# Minibinder mutations against an Orbaceae glutamyl-Q tRNA(Asp) synthetase

Target sequence: MSNVGRFAPSPSGLLHFGSLITALASYLQAKSNNGEWLVRIEDIDPPREVVGAAQKILFTLEQFGLHWDRDVLYQSNRLTIYQDIINTLLKNKLAYYCNCTRQRIHGLINHTYDNHCRHLQLSTTTQQPMAVRIKQTSSIDSFIDGIRGKQTIMSNDASEDFIIYRKDGLIAYNLAVVIDDHYQGVTEIVRGADLLSVTFKQLSLYQLFNFTVPHYYHLPLALNSDRRKLSKQNHAQPISTNNVRQLTVDALRFLGQSIPDNWQDASQEQLLQWAIDHWQIKDIPKNDKLISSL

Starting binder sequence: NDEEEDERLAKRLLRLAVARGFAQTEIQDLKQAIKRIGGKDPEAEERLERALSRAEKRLDALKKANDKVKKQKERVERRMQ

Predicted complex (target, then binder):
């Protein structure tokens, strides 16, 4: 069976150390198993996107020697596919329209949607914007994560009719990621633990579509001094291409991986080959880590 | 029963929609690849045109299957009313 991993950034800014960890870990997991590593640009949220960010992300990956296989997939070129699937779900009563406000949802226990609109038979003939929610029939409340072990959620959370089309007219991440990971034949998903909780929703879509489920590996988050994750939204500094080997070593250390003794004398290619040859996913820390010097 | 058959047919229509979407993507990509060659590599262009023909035939078959399943589901829906 061919092994396929991927790095799937949103082009909302330049890469930071947290996203470097994800790119590197997904690359090493794929290459250490003689697999393919893909890059997908998840450009389906234009208001959050930064002009030119996708090209700068790809340039940075090249500067780190992280060479992807196949062509880069841009989700903005696939909107018709996602929309046709949503329309099919609606027409066959596997999804429904929802007009609940963000304020109402915030008032619910744990912000878990209570399926209020499931039986209201709302229609687009109204003039108000509407979301589309999947009609959840799955009870998937557990899975085995390759790093974090068994993960569980409460049965009420597992039964949530989650959004697949947003009120602002945008395709929801949970739908697009499942369709495209299947389309690209992704077998292993290595990503940050900020996406751990949405895995259950994505598993329910794999079941609905009768797709083969990939293996999941959720990485520890790199936290700043305020104990918030390093992200573009939290003002994390972009990584510099002037310090490629040092940043690669820093990321490998964060991932609990061995470092060659004379890494300062090695080329980036030699460093990556060492990392591939010595990759131990079991050594990746299971808990989020404070990064005081970054 | 009719409710179970309706649900089964709904899921089949969903899987056909996914398959049609994937075929449409393949057709679009093949057309763009052929355009980029622009006659510069006749052997590669011929292989891509054969792949395009196969993908177009598959899309047509998926559309016909979809119409058949859709009609089956409409009959089940009428029995449930």
């Amino acid at each position: 069976m061919s092994n396929v991993g991927r790095f799937a950034p949103s082009p909302s800014g330049l890469l930071h150390f947290g996203s470097l960890i994800t790119a590197l870990a997904s690359y090493l997991q794929a290459k250490s198993n003689n697999g393919e590593w893909l890059v997908r640009i998840e450009d389906i949220d234009p208001p959050r996107e930064v002009v030119g960010a996708a090209q700068k992300i790809l340039f940075t990956l090249e500067q780190f020697g992280l060479h992807w296989d196949r062509d880069v997939l841009y989700q903005s070129n696939r909107l018709t596919i996602y929309q046709d699937i949503i329309n099919t779900l609606l027409k066959n009563k596997l999804a429904y329209y929802c007009n609940c406000t963000r304020q109402r949802i915030h008032g619910l226990i744990n912000h878990t949607y209570d399926n209020h609109c499931r039986h209201l038979q709302l229609s687009t003939t109204t003039q108000q914007p509407m979301a589309v929610r999947i009609k959840q029939t799955s009870s998937i409340d557990s899975f085995i994560d390759g790093i974090r072990g068994k993960q569980t959620i409460m049965s009420n959370d597992a039964s949530e009719d989650f959004i697949i089309y947003r009120k602002d007219g945008l395709i929801a991440y949970n739908l697009a990621v499942v369709i495209d990971d299947h389309y690209q034949g992704v077998t292993e998903i290595v990503r940050g633990a900020d996406l751990l909780s949405v895995t259950f929703k994505q598993l329910s879509l794999y079941q609905l579509f009768n797709f083969t489920v990939p293996h999941y590996y959720h990485l520890p988050l790199a936290l700043n001094s305020d104990r918030r994750k390093l992200s573009k939204q939290n003002h994390a500094q972009p990584i510099s291409t002037n310090n490629v080997r040092q940043l690669t070593v820093d990321a490998l250390r964060f991932l609990g991986q061995s470092i060659p003794d004379n890494w300062q004398d090695a080329s980036q290619e030699q460093l990556l080959q060492w990392a591939i040859d010595h990759w131990q996913i079991k050594d990746i820390p299971k808990n989020d880590k404070l990064i005081s010097s970054l | 029963n009719d409710e179970e058959e309706d649900e089964r047919l709904a899921k089949r229509l969903l899987r056909l929609a996914v398959a049609r979407g994937f075929a449409q993507t393949e057709i679009q990509d093949l057309k763009q690849a052929i355009k980029r060659i622009g006659g510069k590599d006749p052997e590669a262009e011929e292989r891509l045109e054969r792949a395009l023909s196969r993908a177009e035939k598959r899309l047509d078959a998926l559309k016909k299957a979809n119409d058949k399943v859709k009609k089956q589901k409409e009959r089940v829906e009428r029995r449930m009313q």

The site on the synthetase is a largely hydrophobic, mostly helical surface that includes Ile85, Leu89, Leu94, Tyr183, Leu208 and Phe209. The 81-residue binder lays its first helix across it and reaches target Asn92 with Lys73 of its second helix. Mutations are all in the binder, and residues numbered 78 or higher are the target's. Every structure and outcome here is computed, not measured.

Each variant is built on and compared with the working design, the best so far, which is initially the starting binder.

## The middle of the first helix

The first variant has methionine in place of Leu14, glutamine for Arg15, glycine for Gln28 and leucine for Asp29. Leu14 rests against target Leu89, Leu94, Leu208 and Phe209, and Arg15 against Asn210; the other two make little contact. Predicted binding is sharply reduced, and no reliable pose emerges. Disturbed packing at 14 or a helix loosened by glycine could be responsible.

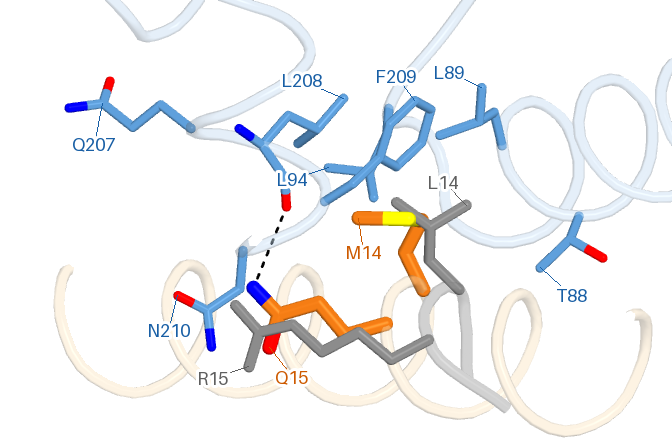
Met14 and Gln15 near target Leu89, Phe209 and Asn210, with old side chains gray, new ones orange and target residues blue. Each close-up shows one of several predicted models, with close polar atoms joined by dashes; the text follows the consensus of the predictions, so the two can differ.

Alanine in place of Leu14 comes with threonine for Gly21, glutamine for Thr25 and arginine for Lys73. The latter three originals lie by target Ile81, Tyr183 and Asn92, respectively. Predicted binding is unchanged, so the working design stays. Ala14 only grazes the target, but Thr21 meets Ile81 and Arg73 hydrogen-bonds to Asn92, perhaps compensating.

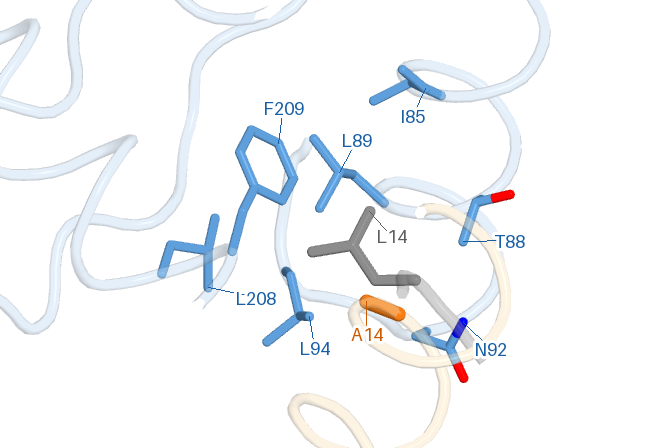
Ala14 with target Leu89, Leu94 and Phe209.

Methionine in place of Leu14 returns, alongside serine for Arg15, aspartate for Thr25 and leucine for Lys73. The originals touch the target's Leu89 patch, Asn210, Tyr183 and Asn92. The variant scores far below the working design and has no dependable placement. Flexible methionine may fit poorly, or aspartate may dislike the nonpolar surroundings.

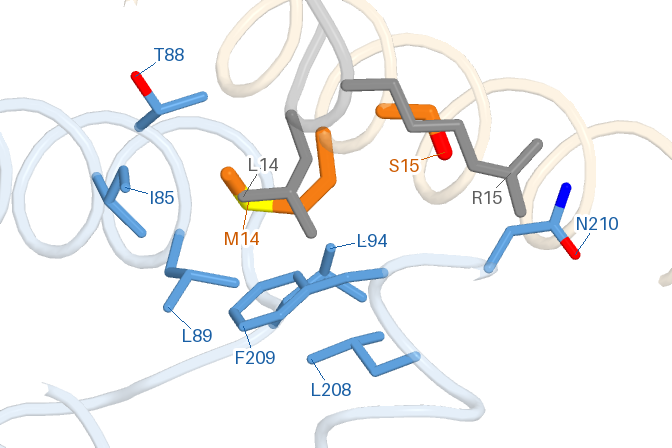
Met14 and Ser15 with target Leu89, Phe209 and Asn210.

## The surface around Tyr183 and its neighbors

Leucine takes the place of Arg15, beside target Asn210, and proline that of Phe22, which nestles against Ile179, His182 and Tyr183. Computed binding goes down steeply, leaving the pose uncertain. Proline probably costs both the aromatic packing and the regularity of the helix.

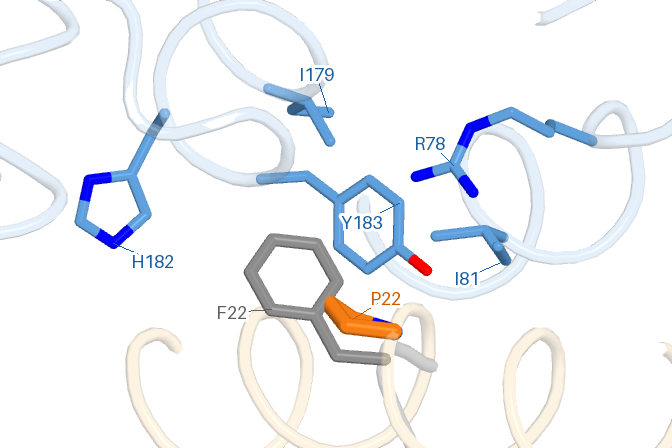
Pro22, overlaid on the earlier pose, with target Ile179, His182 and Tyr183.

Another variant has glutamate in place of Ala10, serine for Gly21, histidine for Phe22 and tryptophan for Gln28. Ala10 touches target Asn92 and Leu94, Gly21 brushes Ile81, Phe22 covers Tyr183, and Gln28 has no steady partner. The calculation strongly disfavors the set. The binder adopts a different pose, with Glu10 forming a salt bridge to Arg78 and His22 barely reaching Asn92. That charge pair apparently cannot repay the displaced packing.

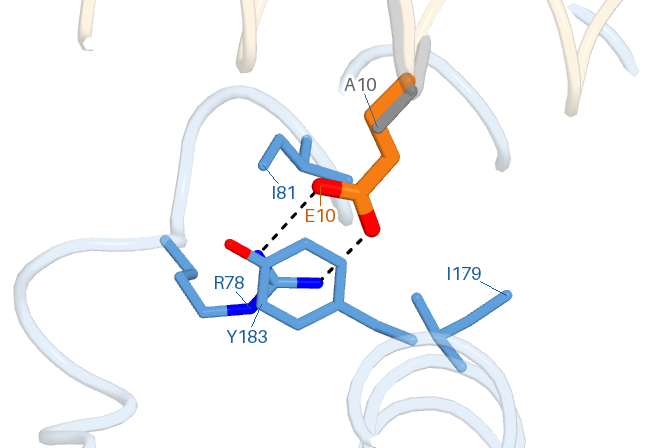
Glu10 with target Arg78, Ile81 and Tyr183, the old binder overlaid on the new pose.

Arginine in place of Ala10 joins tryptophan for Arg15, alanine for Val18 and leucine for Phe22. Val18 sits against target Ile85, Phe209 and Phe211, and the others by Leu94, Asn210 and Tyr183. Predicted binding is greatly reduced, without a credible pose. Shrinking both 18 and 22 plausibly hollows out the interface.

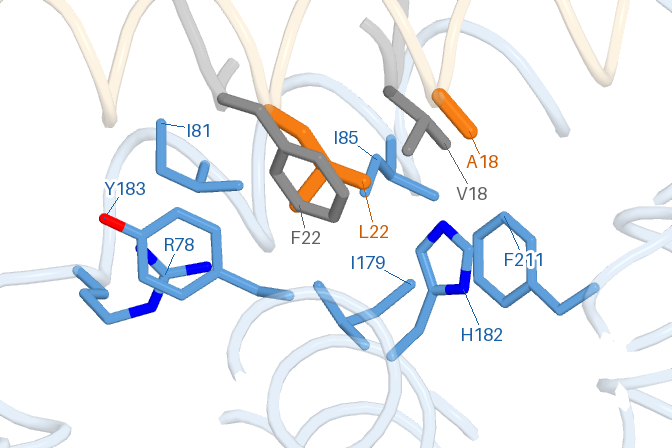
Leu22 and Ala18 with target Ile85, Tyr183 and Phe211.

## The face opposite Leu94 and Phe209

Here leucine stands in place of Ala10, tyrosine of Lys11, histidine of Arg15 and threonine of Val18. The originals contact target Leu94, Leu208, Asn210 and Phe209, respectively. The combination is expected to hurt badly, and its position on the target is unresolved. Threonine keeps valine's shape but would put a hydroxyl among nonpolar groups, one possible penalty.

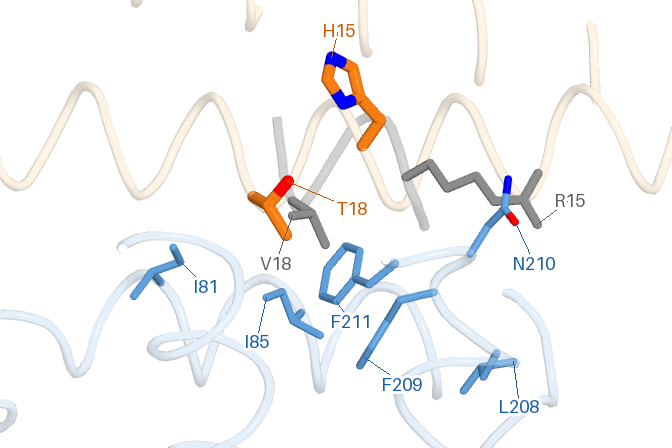
Thr18 and His15 with target Ile85, Phe209 and Asn210.

Proline in place of Leu14, methionine for Arg15, threonine for Val18 and glutamate for Phe22 alter the contacts running from target Leu89 past Asn210 to Tyr183. This variant scores far below the working design, with no trustworthy pose. A likely kink in the helix compounds the loss of hydrophobic side chains.

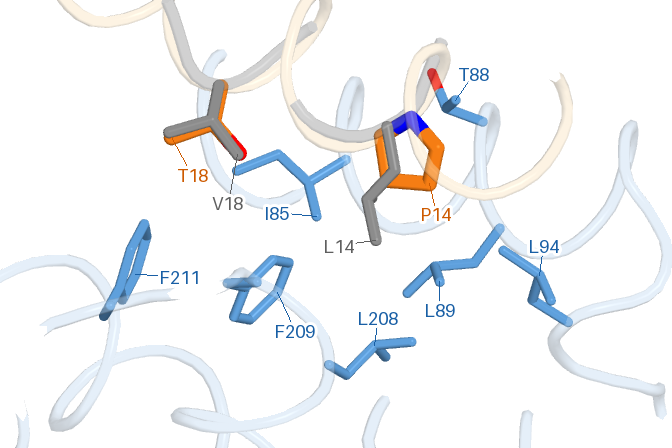
Pro14 and Thr18, overlaid on the earlier pose, with target Ile85, Leu89 and Phe209.

## The helix around Thr88

Glutamate in place of Leu13 accompanies phenylalanine for Leu14, valine for Ala17 and glutamine for Lys73. Leu13 skims target Thr88 and Asn92, Leu14 occupies the Leu89 patch, Ala17 touches Thr88, and Lys73 meets Asn92. Computed binding goes down. Glu13 gains a salt bridge to Lys91 and Val17 reaches Asp84 and Ile85, but Phe14 misses Leu94 and Leu208, and binder Val18 loses Phe209. The ring at 14 may be too bulky to let the helix settle.

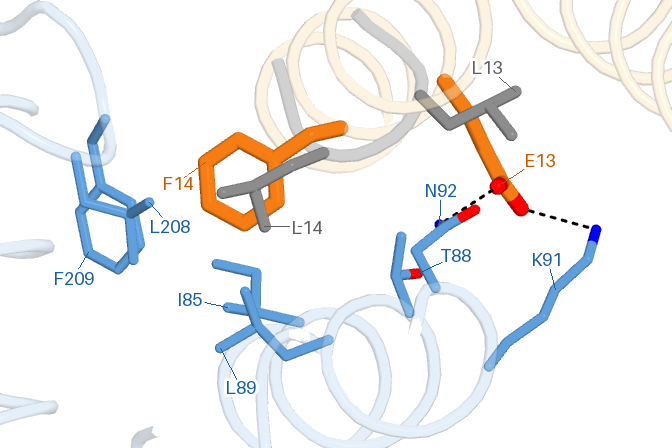
Phe14 and Glu13 with target Leu89, Lys91 and Phe209.

Valine in place of Leu14, on the Leu89 patch, is paired with phenylalanine in place of Ala17, against target Thr88. Predicted binding is improved, and this becomes the working design. Val14 contacts Thr88, Leu89, Asn92, Leu94 and Phe209, while Phe17 spreads over Asp84, Ile85 and Thr88. Binder Glu7 gains a salt bridge to Lys135, and Lys11 a hydrogen bond to Thr137. A compact residue at 14 and a broad one at 17 seem to match the surface, though neither is tested alone.

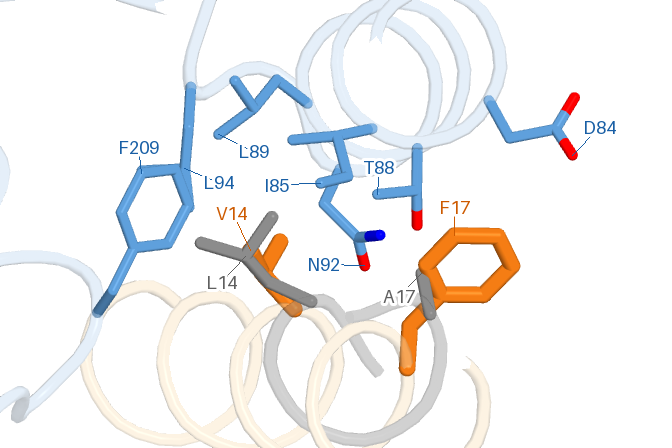
Val14 and Phe17 with target Asp84, Ile85, Thr88 and Leu89.

## The rim at Lys135 and Asn210

Leucine goes in place of Glu7, glutamine in place of Arg15, and isoleucine in place of both Val14 and Val18. Glu7 pairs with target Lys135, Arg15 now hydrogen-bonds to the backbone of Gln207 and Leu208, and both valines touch Phe209. Computed binding holds level, and the variant is set aside. The isoleucines keep much the same packing and Gln15 retains the Leu208 bond, which may be why losing the salt bridge shows no net cost.

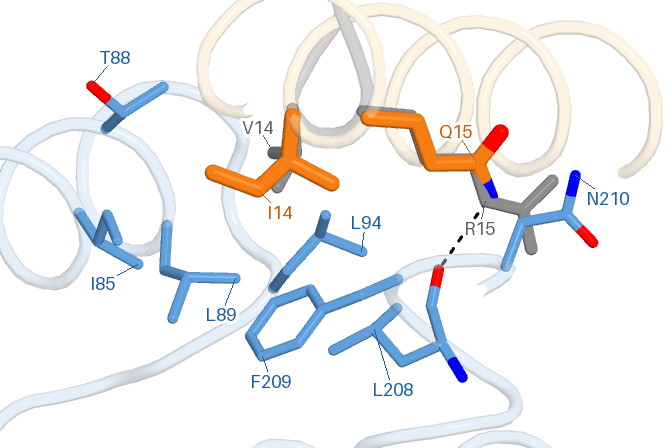
Ile14 and Gln15 with target Leu89, Leu208 and Phe209.

Serine in place of Ala10, beside target Leu94, is combined with glutamine in place of Arg15, the backbone's hydrogen-bond partner. Predicted binding is again unchanged, and neither mutation is kept. Ser10 still touches Leu94 and Gln15 bonds to Leu208, while Glu7's salt bridge disappears. Neither that bridge nor arginine's charge appears essential.

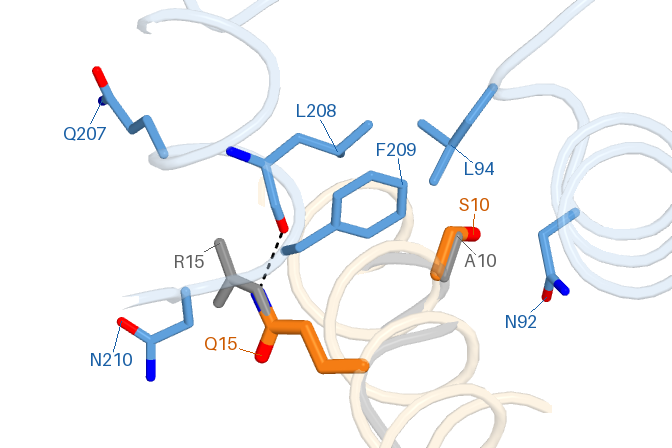
Gln15 and Ser10 with target Leu94, Leu208 and Asn210.

## The stretch from Ile81 to Asn92

Leucine in place of Ala10 comes with serine for both Leu13 and Phe17, and valine for Thr25. The originals rest on target Leu94, Asn92, the Ile85 surface and Tyr183, respectively. The variant is strongly disfavored by the calculation. Ser13 hydrogen-bonds to Asn92, but Leu10 leaves Leu94 and Ser17 touches only Thr88. Uncovering Asp84 and Ile85 is a likely cost.

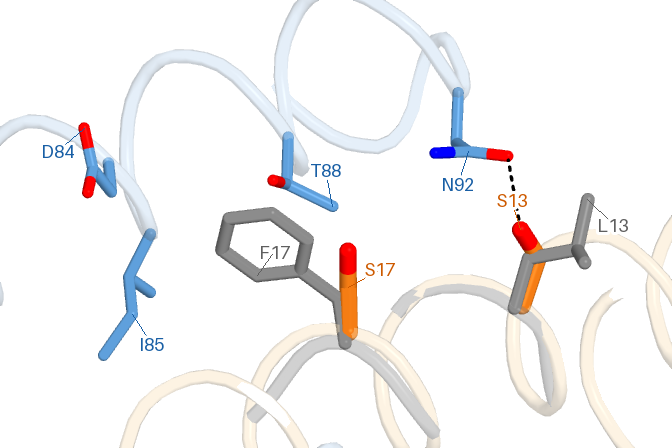
Ser17 and Ser13 with target Asp84, Ile85, Thr88 and Asn92.

Glutamine in place of Glu7 and threonine for Ala10 are joined by aspartate for both Phe17 and Thr25. The originals engage target Lys135, Leu94, the Ile85 surface and Tyr183. Computed binding falls a long way. Gln7 has no steady partner, Asp25 shifts to Ile81, and Asp17 keeps only Thr88, through a hydrogen bond. Aspartate probably cannot replace the ring's coverage and may be repelled by target Asp84.

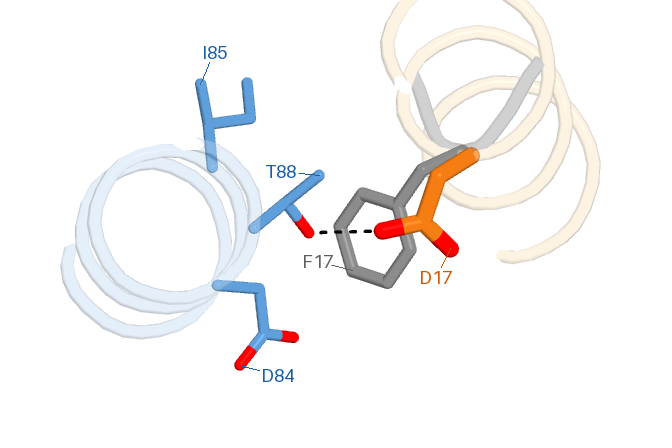
Asp17 with target Asp84, Ile85 and Thr88.

## The length of the binding helix

This variant has glutamine in place of Arg15, isoleucine for both Val18 and Thr25, and leucine for Asp29. Arg15 bonds to the target backbone, Val18 touches Ile85, Phe209 and Phe211, Thr25 rests on Tyr183, and Asp29 hydrogen-bonds to that tyrosine. It scores above the working design and replaces it. Gln15 keeps the Leu208 bond, Ile18 keeps valine's partners, Ile25 spans Ile81 and Tyr183, and Leu29 just brushes Tyr183. Since Gln15 and Ile18 appeared earlier without a net gain, the added packing at 25 is a plausible but unisolated cause.

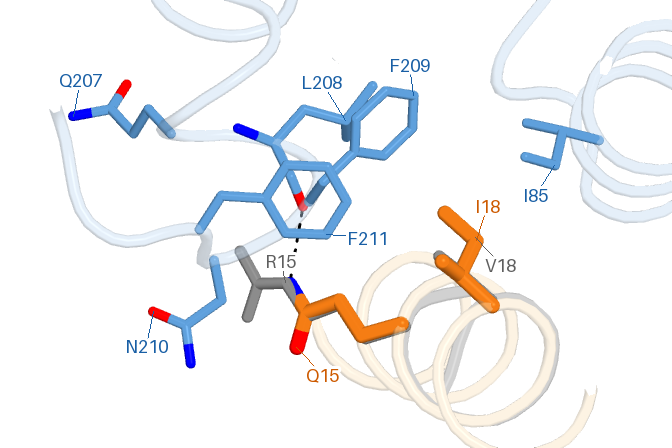
Gln15 and Ile18 with target Ile85, Leu208, Phe209 and Phe211.

Lysine in place of both Leu13 and Ile18 comes with methionine for Val14 and glutamine for Phe17. Leu13 grazes target Asn92, while the others cover Ile85, Thr88, Leu89 and Phe209. Predicted binding is severely reduced, and no convincing pose forms. Lys18 would bury a charge among hydrophobic residues, probably adding to the loss of Phe17's packing.

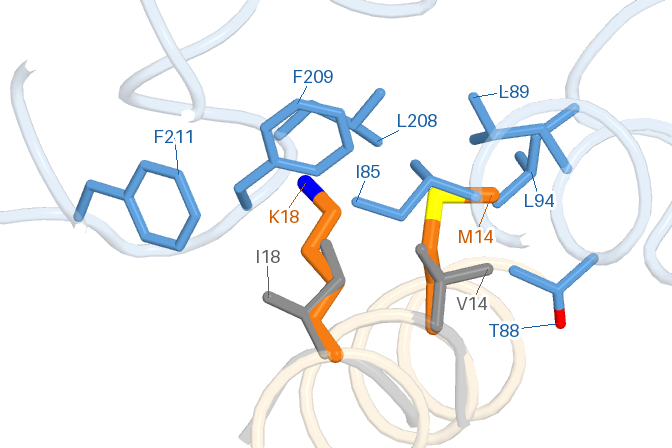
Met14 and Lys18, overlaid on the earlier pose, with target Ile85, Leu89 and Phe209.

Asparagine goes in place of Lys11, which lies along target Leu94 and Leu208 and hydrogen-bonds to Thr137, and leucine in place of Phe22, against Ile179, His182 and Tyr183. The pair is expected to hurt greatly, and the binder cannot be placed with confidence. Asparagine may lack the reach and leucine the flat aromatic face; their effects cannot be separated.

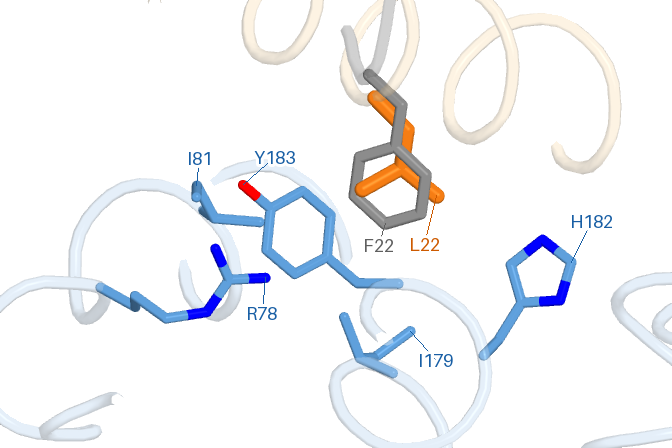
Leu22 with target Ile179, His182 and Tyr183.

## What the site asks of a binder

The best design carries Val14, Gln15, Phe17, Ile18, Ile25 and Leu29. It scores far above the starting binder, with a confidently predicted interface.

Final binder sequence: NDEEEDERLAKRLVQLFIARGFAQIEIQLLKQAIKRIGGKDPEAEERLERALSRAEKRLDALKKANDKVKKQKERVERRMQ

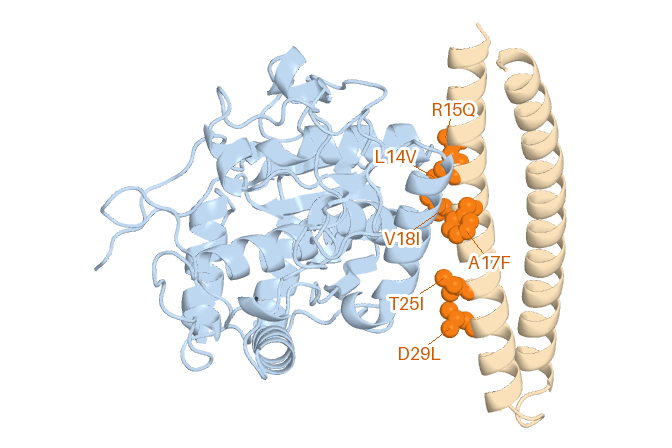
The final complex, target pale blue and binder pale orange, with side chains that differ from the start as orange spheres.

The predictions favor an unbroken helix with a hydrophobic face at binder positions 14, 17, 18, 22 and 25. Position 14 suits a compact branched residue against target Leu89 and Phe209, and 17 a broad ring over Asp84, Ile85 and Thr88. Valine or isoleucine fits at 18, and isoleucine at 25 links target Ile81 and Tyr183. Phe22 and Lys11 are worth keeping: every variant replacing either scores far lower, though always with other mutations present. At the rim, position 10 suits a small residue, and 15 accepts arginine or glutamine as a donor to the target's Leu208 backbone.

With the same caveat about combined mutations, the predictions argue against proline in the helix, methionine or phenylalanine at 14, polar or charged residues at 17 and 18, aspartate at 25, and peripheral salt bridges gained at the expense of central packing.